# Mutating a minibinder against Salinisphaera GCN5

The surface this binder covers on the Salinisphaera N-acetyltransferase GCN5 has two main parts. One is a group of helices presenting aromatic, aliphatic and polar side chains. The other is a region of strands and loops, with a hydrophobic patch beside accessible backbone. All structures and binding effects here come from computation and still await an experimental check.

Target sequence: MDPIELVAADTPSLLLELSALAHVIWRQHYTPIIGRKQVEYMLHGGYSESALNEQLAAGTRFTLARRGPRFLAFAAVSPDSDAPKTAWLDKLYVHIEARNLGVGRRLVERACEQARTFGADTLRLRVNRDNAESITAYQRIGFEIEQEDVKDIGHGFVMDDYIMAMPVERLTTVD

Starting binder, 64 residues: NFSEPPINFSIHLGRDKDGKKAYLLMKDGKFHDFAYTLKETIQVAQRYVDENPDRRYLIHLNLN

Computed backbone of the complex, before any changes:
């Protein structure tokens, strides 16, 4: 079996591969929920060439996972300009056929490496408190719930998330 | 206008005052609108963009 390889998506050709993978994942998962028209809108706004370049220019870094010629997963990690010791795991998408291969954990380990290049000591993410499945998966990877992030946004609405965190130094650089 | 930064939309899961699940559309970090389905929430963003055709946009899904 071919090993899983991680590669930074920092060339035009790799960004096209990232976009193509996002199209496959989103069309499979979201078309039944929101319809094709809405999926294409979200893909254009998040994963078109121009959208990906805007995110790169803002400091976001993308990593792809592949097995032989086939791309299976991707992650996005961003610095926090207001909190330089924090990096954010913005996206983690794993193709359904690649679930249970440990690729999510591999991508988070690479996100920790990228977070260190930003000068961060902590990798953080937001997750809705009712998303128990994702919370459990993140805990298995090494995230812990750090705090509740309850925002009263006015007009009678509340956002009710957890911030989950893990230290980037979990990856030992000296033995 | 091509000289302006893109409109930055994000969609979050929240609750209304009765505790009912709602999808919250944030624009440039501030509450913009809401709907009770994800599809409708995206359509609110689409309408805003259609009314502002000279602006670029980004849209992020912050559901997990």
């Amino acid at each position: 079996m071919d090993p899983i390889e991680l590669v930074a998506a920092d060339t035009p050709s790799l960004l096209l591969e990232l976009s193509a993978l996002a199209h496959v994942i989103w069309r499979q998962h979201y078309t039944p929920i929101i319809g094709r028209k809405q999926v294409e809108y979200m893909l254009h706004g998040g994963y078109s060439e121009s959208a990906l370049n805007e995110q790169l220019a803002a400091g976001t870094r993308f990593t792809l996972a592949r097995r032989g010629p086939r791309f299976l997963a991707f992650a996005a990690v961003s610095p926090d300009s207001d909190a330089p010791k924090t990096a954010w795991l913005d996206k983690l998408y794993v193709h359904i056929e690649a679930r249970n291969l440990g690729v999510g954990r591999r991508l988070v380990e690479r996100a920790c490496e990228q977070a260190r290049t930003f000068g961060a000591d902590t990798l953080r993410l937001r997750v809705n408190r009712d998303n128990a499945e994702s919370i459990t998966a993140y805990q298995r990877i090494g995230f812990e719930i750090e705090q509740e992030d309850v925002k009263d946004i006015g007009h009678g609405f509340v956002m009710d998330d957890y911030i989950m965190a893990m230290p980037v130094e979990r990856l030992t650089t000296v033995d | 206008n091509f000289s302006e930064p893109p409109i930055n939309f994000s969609i979050h899961l929240g609750r209304d005052k009765d505790g009912k699940k709602a999808y919250l559309l944030m624009k440039d970090g501030k509450f913009h609108d809401f709907a009770y389905t994800l599809k409708e929430t995206i359509q609110v963003a689409q309408r805003y963009v259609d009314e502002n055709p000279d602006r670029r946009y980004l849209i992020h899904l912050n559901l997990n």

The binder's helix and fourth strand meet the target's helices, while its first three strands cover the other region. Below, target residues are always labelled as such, and all others belong to the binder.

## A22V

A22V ranks better than the starting design and becomes the current lead. This position in strand 2 rests against target F157 before and after, and valine's extra methyl groups plausibly fill the space beside the ring more fully. R15 also switches its salt bridge from target D130 to target D160.

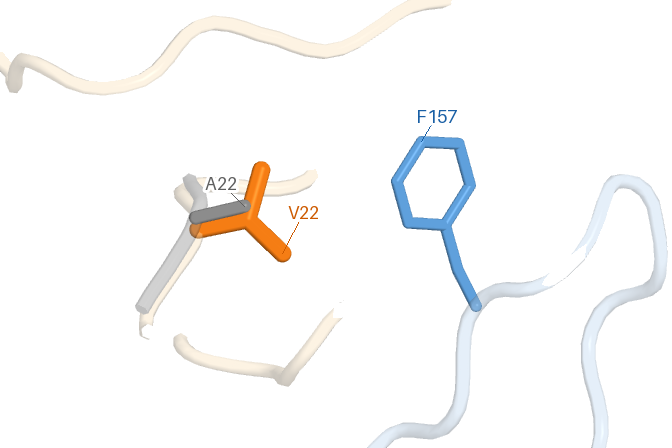
A22V beside target F157, with the old side chain gray, the new one orange and the target blue. Each close-up shows one of several predicted models, with close polar atoms joined by dashes; only those that persist from model to model count as bonds in the text.

## N1Q + S3P + A45N

N1Q + S3P + A45N comes out far ahead in the prediction, so all three join A22V in the current lead. Loop positions 1 and 3 make no lasting target contact in either form. In the helix, N45 packs against target Y41 and hydrogen bonds to it, where alanine had no steady contact. An amide suits tyrosine's partly polar side chain, making N45 the likeliest contributor, though this variant cannot separate the three.

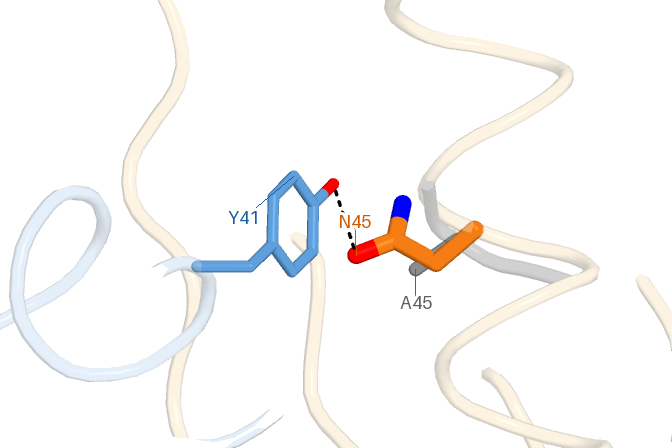
A45N next to target Y41.

## F31L + Y36F + L58E

F31L + Y36F + L58E ranks far worse than the current lead. In strand 4, L58 lies against target A51, E54 and Q55; glutamate gives up that packing and puts a negative charge near target E54, probably causing repulsion. In strand 3, L31 keeps target I153 and H155 but loses target F157. Loop position 36 stays off the interface.

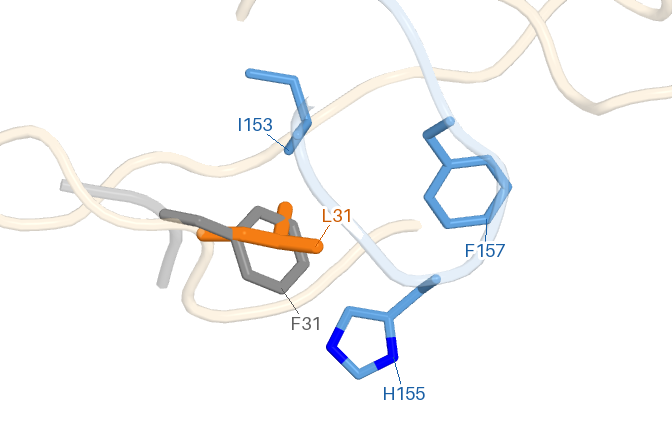
F31L with target I153, H155 and F157.

## R15A + Q43I + L58R

R15A + Q43I + L58R falls behind in the prediction. R58 forms a salt bridge with target E54 and a hydrogen bond to target S50, and I43 in the helix packs against target Q38. However, A15 in strand 1 loses the salt bridge to target D160, keeping only its backbone bond to target V158, and position 58 leaves target Q55. The losses may outweigh the new contacts.

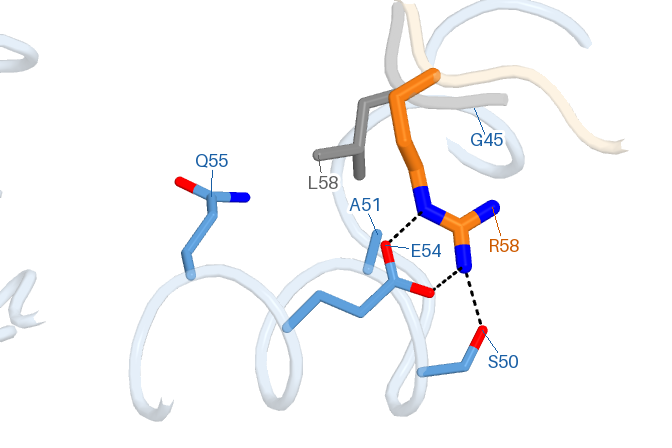
L58R among target G45, S50, A51, E54 and Q55.

## V44F + N45A + V49I

With V44F + N45A + V49I, all in the helix, the modelled interface deteriorates sharply. Returning to alanine removes the hydrogen bond and packing between position 45 and target Y41. I49 now reaches that tyrosine, but I42 loses it, and F44 finds no steady partner. This supports a role for N45 without isolating it.

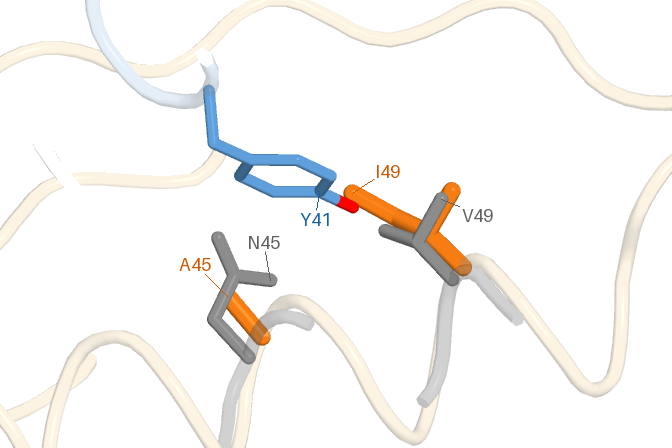
N45A and V49I around target Y41.

## L24Y

L24Y is predicted to destabilize the complex. In strand 2, leucine touches target F157 and M159, whereas tyrosine touches target I153 and M159. F31 also loses target H155 and F157, and H12 loses target M159, suggesting that the bigger ring disturbs its neighbors' packing.

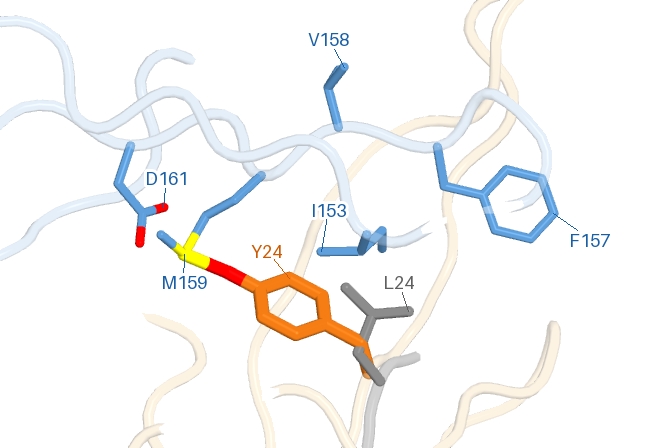
L24Y with target I153, F157, V158, M159 and D161.

## F31Y + L61F + N64D

F31Y + L61F + N64D lands far behind in the prediction. The terminal N64 hydrogen bonds to target Y138 and the backbone of target R126, and packs against target V127. Aspartate, lacking the amide's donor group, retains only the backbone bond to target N128. F61 in strand 4 loses target Y30 but gains a backbone hydrogen bond to target K91. Y31 keeps the same partners, so the other two mutations are likelier causes.

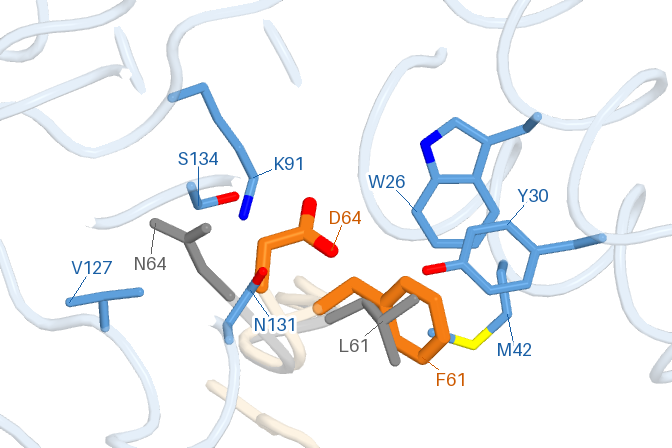
L61F and N64D with target residues including W26, Y30, M42, K91 and V127.

## I59F

I59F ranks worse. In strand 4, both side chains contact target Y41, M42 and G45, and the backbone bond to target G45 survives. Elsewhere, L13, K39 and I42 lose packing against target N128, I34 and Y41, respectively. Accommodating the ring may shift the binder.

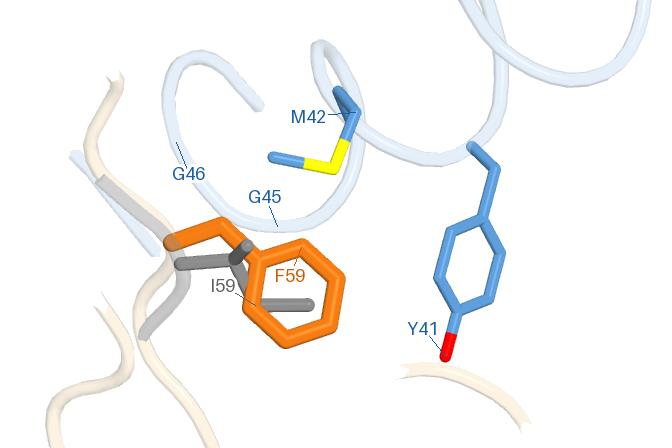
I59F against target Y41, M42, G45 and G46.

## P6Y + F31T + I59W

P6Y + F31T + I59W is predicted to destabilize the complex strongly. Bulky W59 loses target Y41 and the backbone bond to target G45. Small, polar T31 trades the phenylalanine's packing for a hydrogen bond to the backbone of target I153. Loop residue Y6 adds a hydrogen bond to target E54, but R56 loses its salt bridge there.

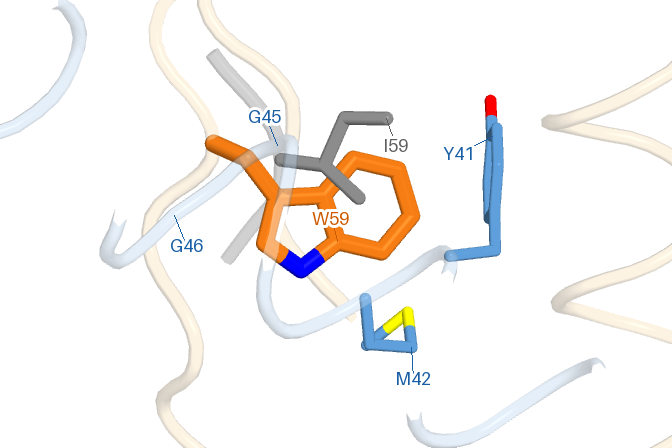
I59W beside target Y41, M42, G45 and G46.

## L58V

The modelled interface deteriorates with L58V. Valine still meets target E54 and Q55 but is apparently too short to reach target A51. New contacts from H60 to target Q55 and K91 do not make up the difference.

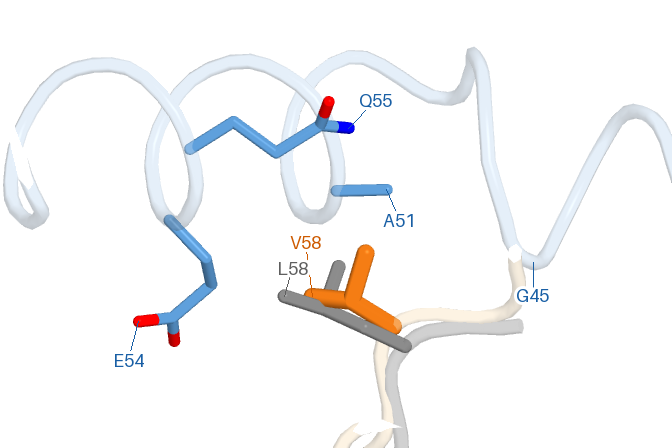
L58V with target G45, A51, E54 and Q55.

## G29W + L38V + N45D

G29W + L38V + N45D ranks far worse. The variant cannot be placed reliably on the target, so its contacts are unknown. It shortens L38, which lies against target Y30 and I34 in the current lead, and puts a charge on the partner of target Y41. It also replaces a flexible loop glycine that has no steady target contact. Any of these could matter.

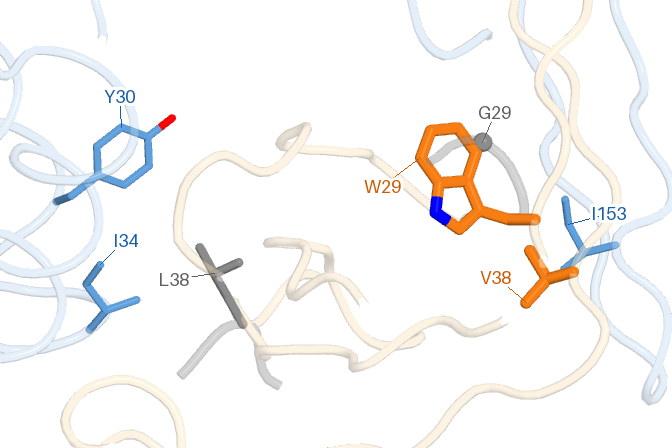
L38V and G29W, overlaid on the current lead's pose, near target Y30, I34 and I153.

## R15V + I59Y + H60M

The prediction puts R15V + I59Y + H60M far behind. V15 cannot form the salt bridge to target D160, and M60 in strand 4 loses histidine's glancing contacts. Y59 hydrogen bonds to target Y41 but leaves target M42. In the helix, N45 stops packing against target Y41 and Q46 loses its bond to target Q38, perhaps displaced by the new ring.

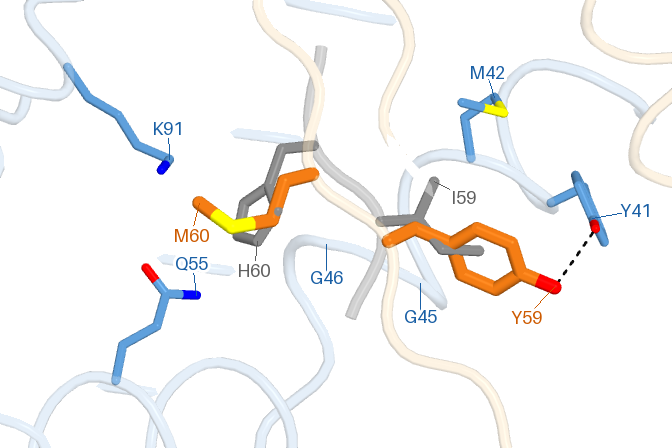
I59Y and H60M with target Y41, M42, G45, G46, Q55 and K91.

## T41V

T41V ranks about level with the current lead and is not carried forward. Neither side chain at this helix position steadily touches the target, and their shapes are similar. Some contacts shift elsewhere, with little net effect.

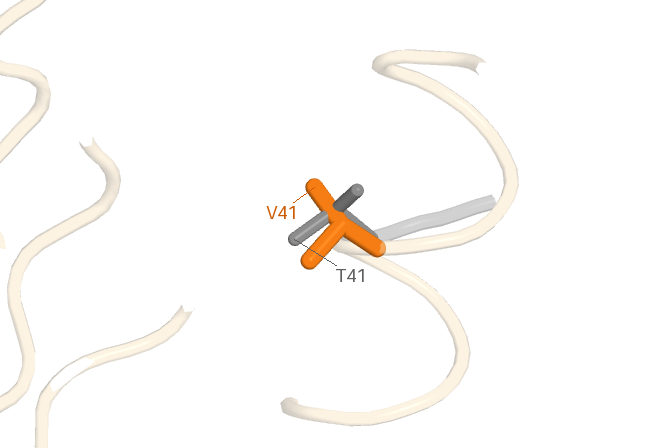
T41V, with no target residue near enough to show.

## L38Q

L38Q alone is predicted to destabilize the complex severely. Leucine packs against target Y30 and I34, while glutamine only grazes them and target I33. A polar amide seems a poor match for this hydrophobic patch. Q46 also loses its hydrogen bond to target Q38.

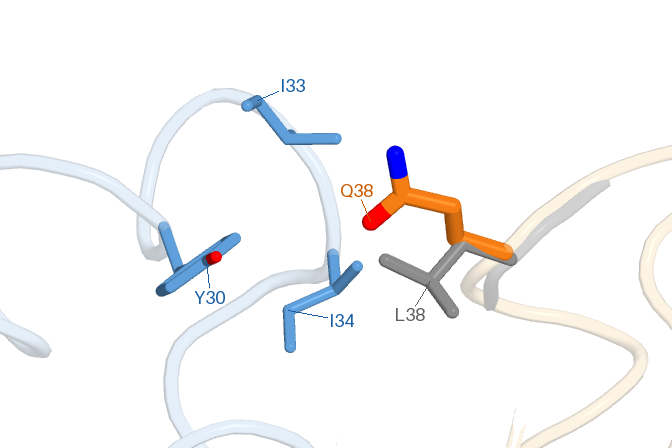
L38Q near target Y30, I33 and I34.

## I59H

I59H ranks far worse. Histidine retains isoleucine's contacts and adds a hydrogen bond to target Y41, but N45 loses both its bond and its packing there. The new ring may compete with N45 for the tyrosine, so an added hydrogen bond need not be a net gain.

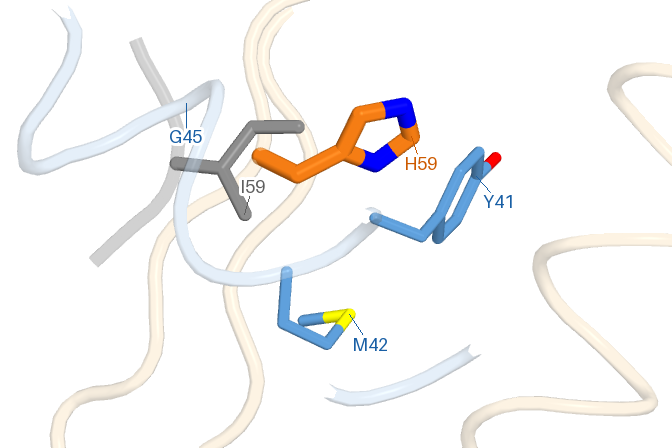
I59H against target Y41, M42 and G45.

## L13G + F31V + R56L

L13G + F31V + R56L comes out far behind in the prediction, with no trustworthy binding geometry. Judging from the current lead, it removes the side chain touching target N128, shrinks the one covering target I153, H155 and F157, and deletes the charge paired with target E54. Their separate effects are unknown.

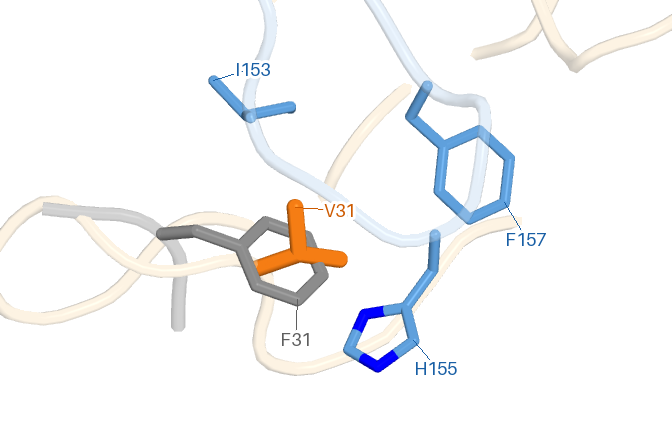
F31V with target I153, H155 and F157.

## L13P

With L13P, the modelled interface deteriorates greatly. Proline still touches target N128, so the contacts do not explain the result. It may distort strand 1, since it restricts the backbone and lacks an amide hydrogen.

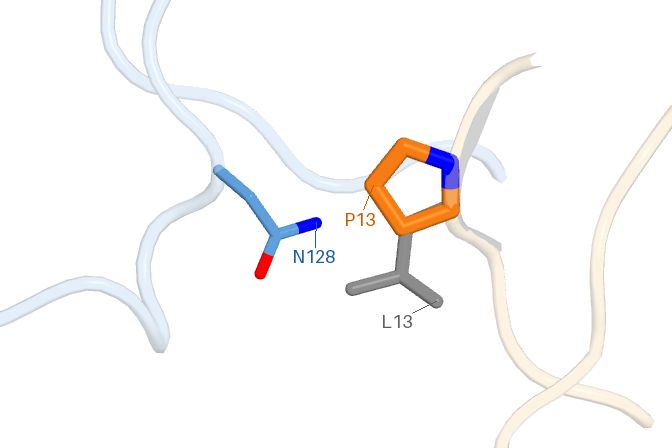
L13P beside target N128.

## The final design: N1Q + S3P + A22V + A45N

The best design carries these four mutations and ranks far better than the start, with a confidently predicted interface.

Final sequence: QFPEPPINFSIHLGRDKDGKKVYLLMKDGKFHDFAYTLKETIQVNQRYVDENPDRRYLIHLNLN

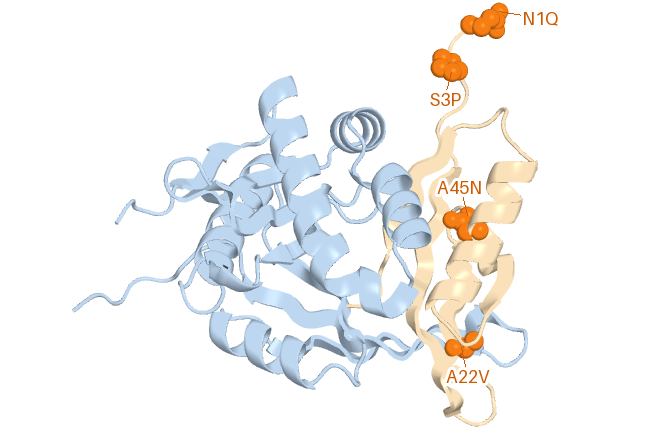
The final complex, with the target pale blue, the binder pale orange and the mutated side chains as orange spheres.

On the target's helices, the predictions favor aliphatic side chains: L38 against target Y30 and I34, L58 reaching target A51, and I42, I59 and L61 around target M42. Polar partners complete this face, with N45 bonding to target Y41, Q46 to target Q38, and R56 pairing with target E54.

On the strands and loops, they favor hydrophobic V22, L24, F31 and F34 around target F157, a positive R15 near target D160, and the N64 amide beside target R126 and Y138. Backbone bonds to target G45, N128, G156 and V158 run alongside this packing.

Single mutations argue against rings at 24 and 59, a polar residue at 38, a shorter side chain at 58 and proline at 13. Combined mutations suggest, less firmly, avoiding acids at 45, 58 and 64, smaller residues at 31, and loss of the charge at 15.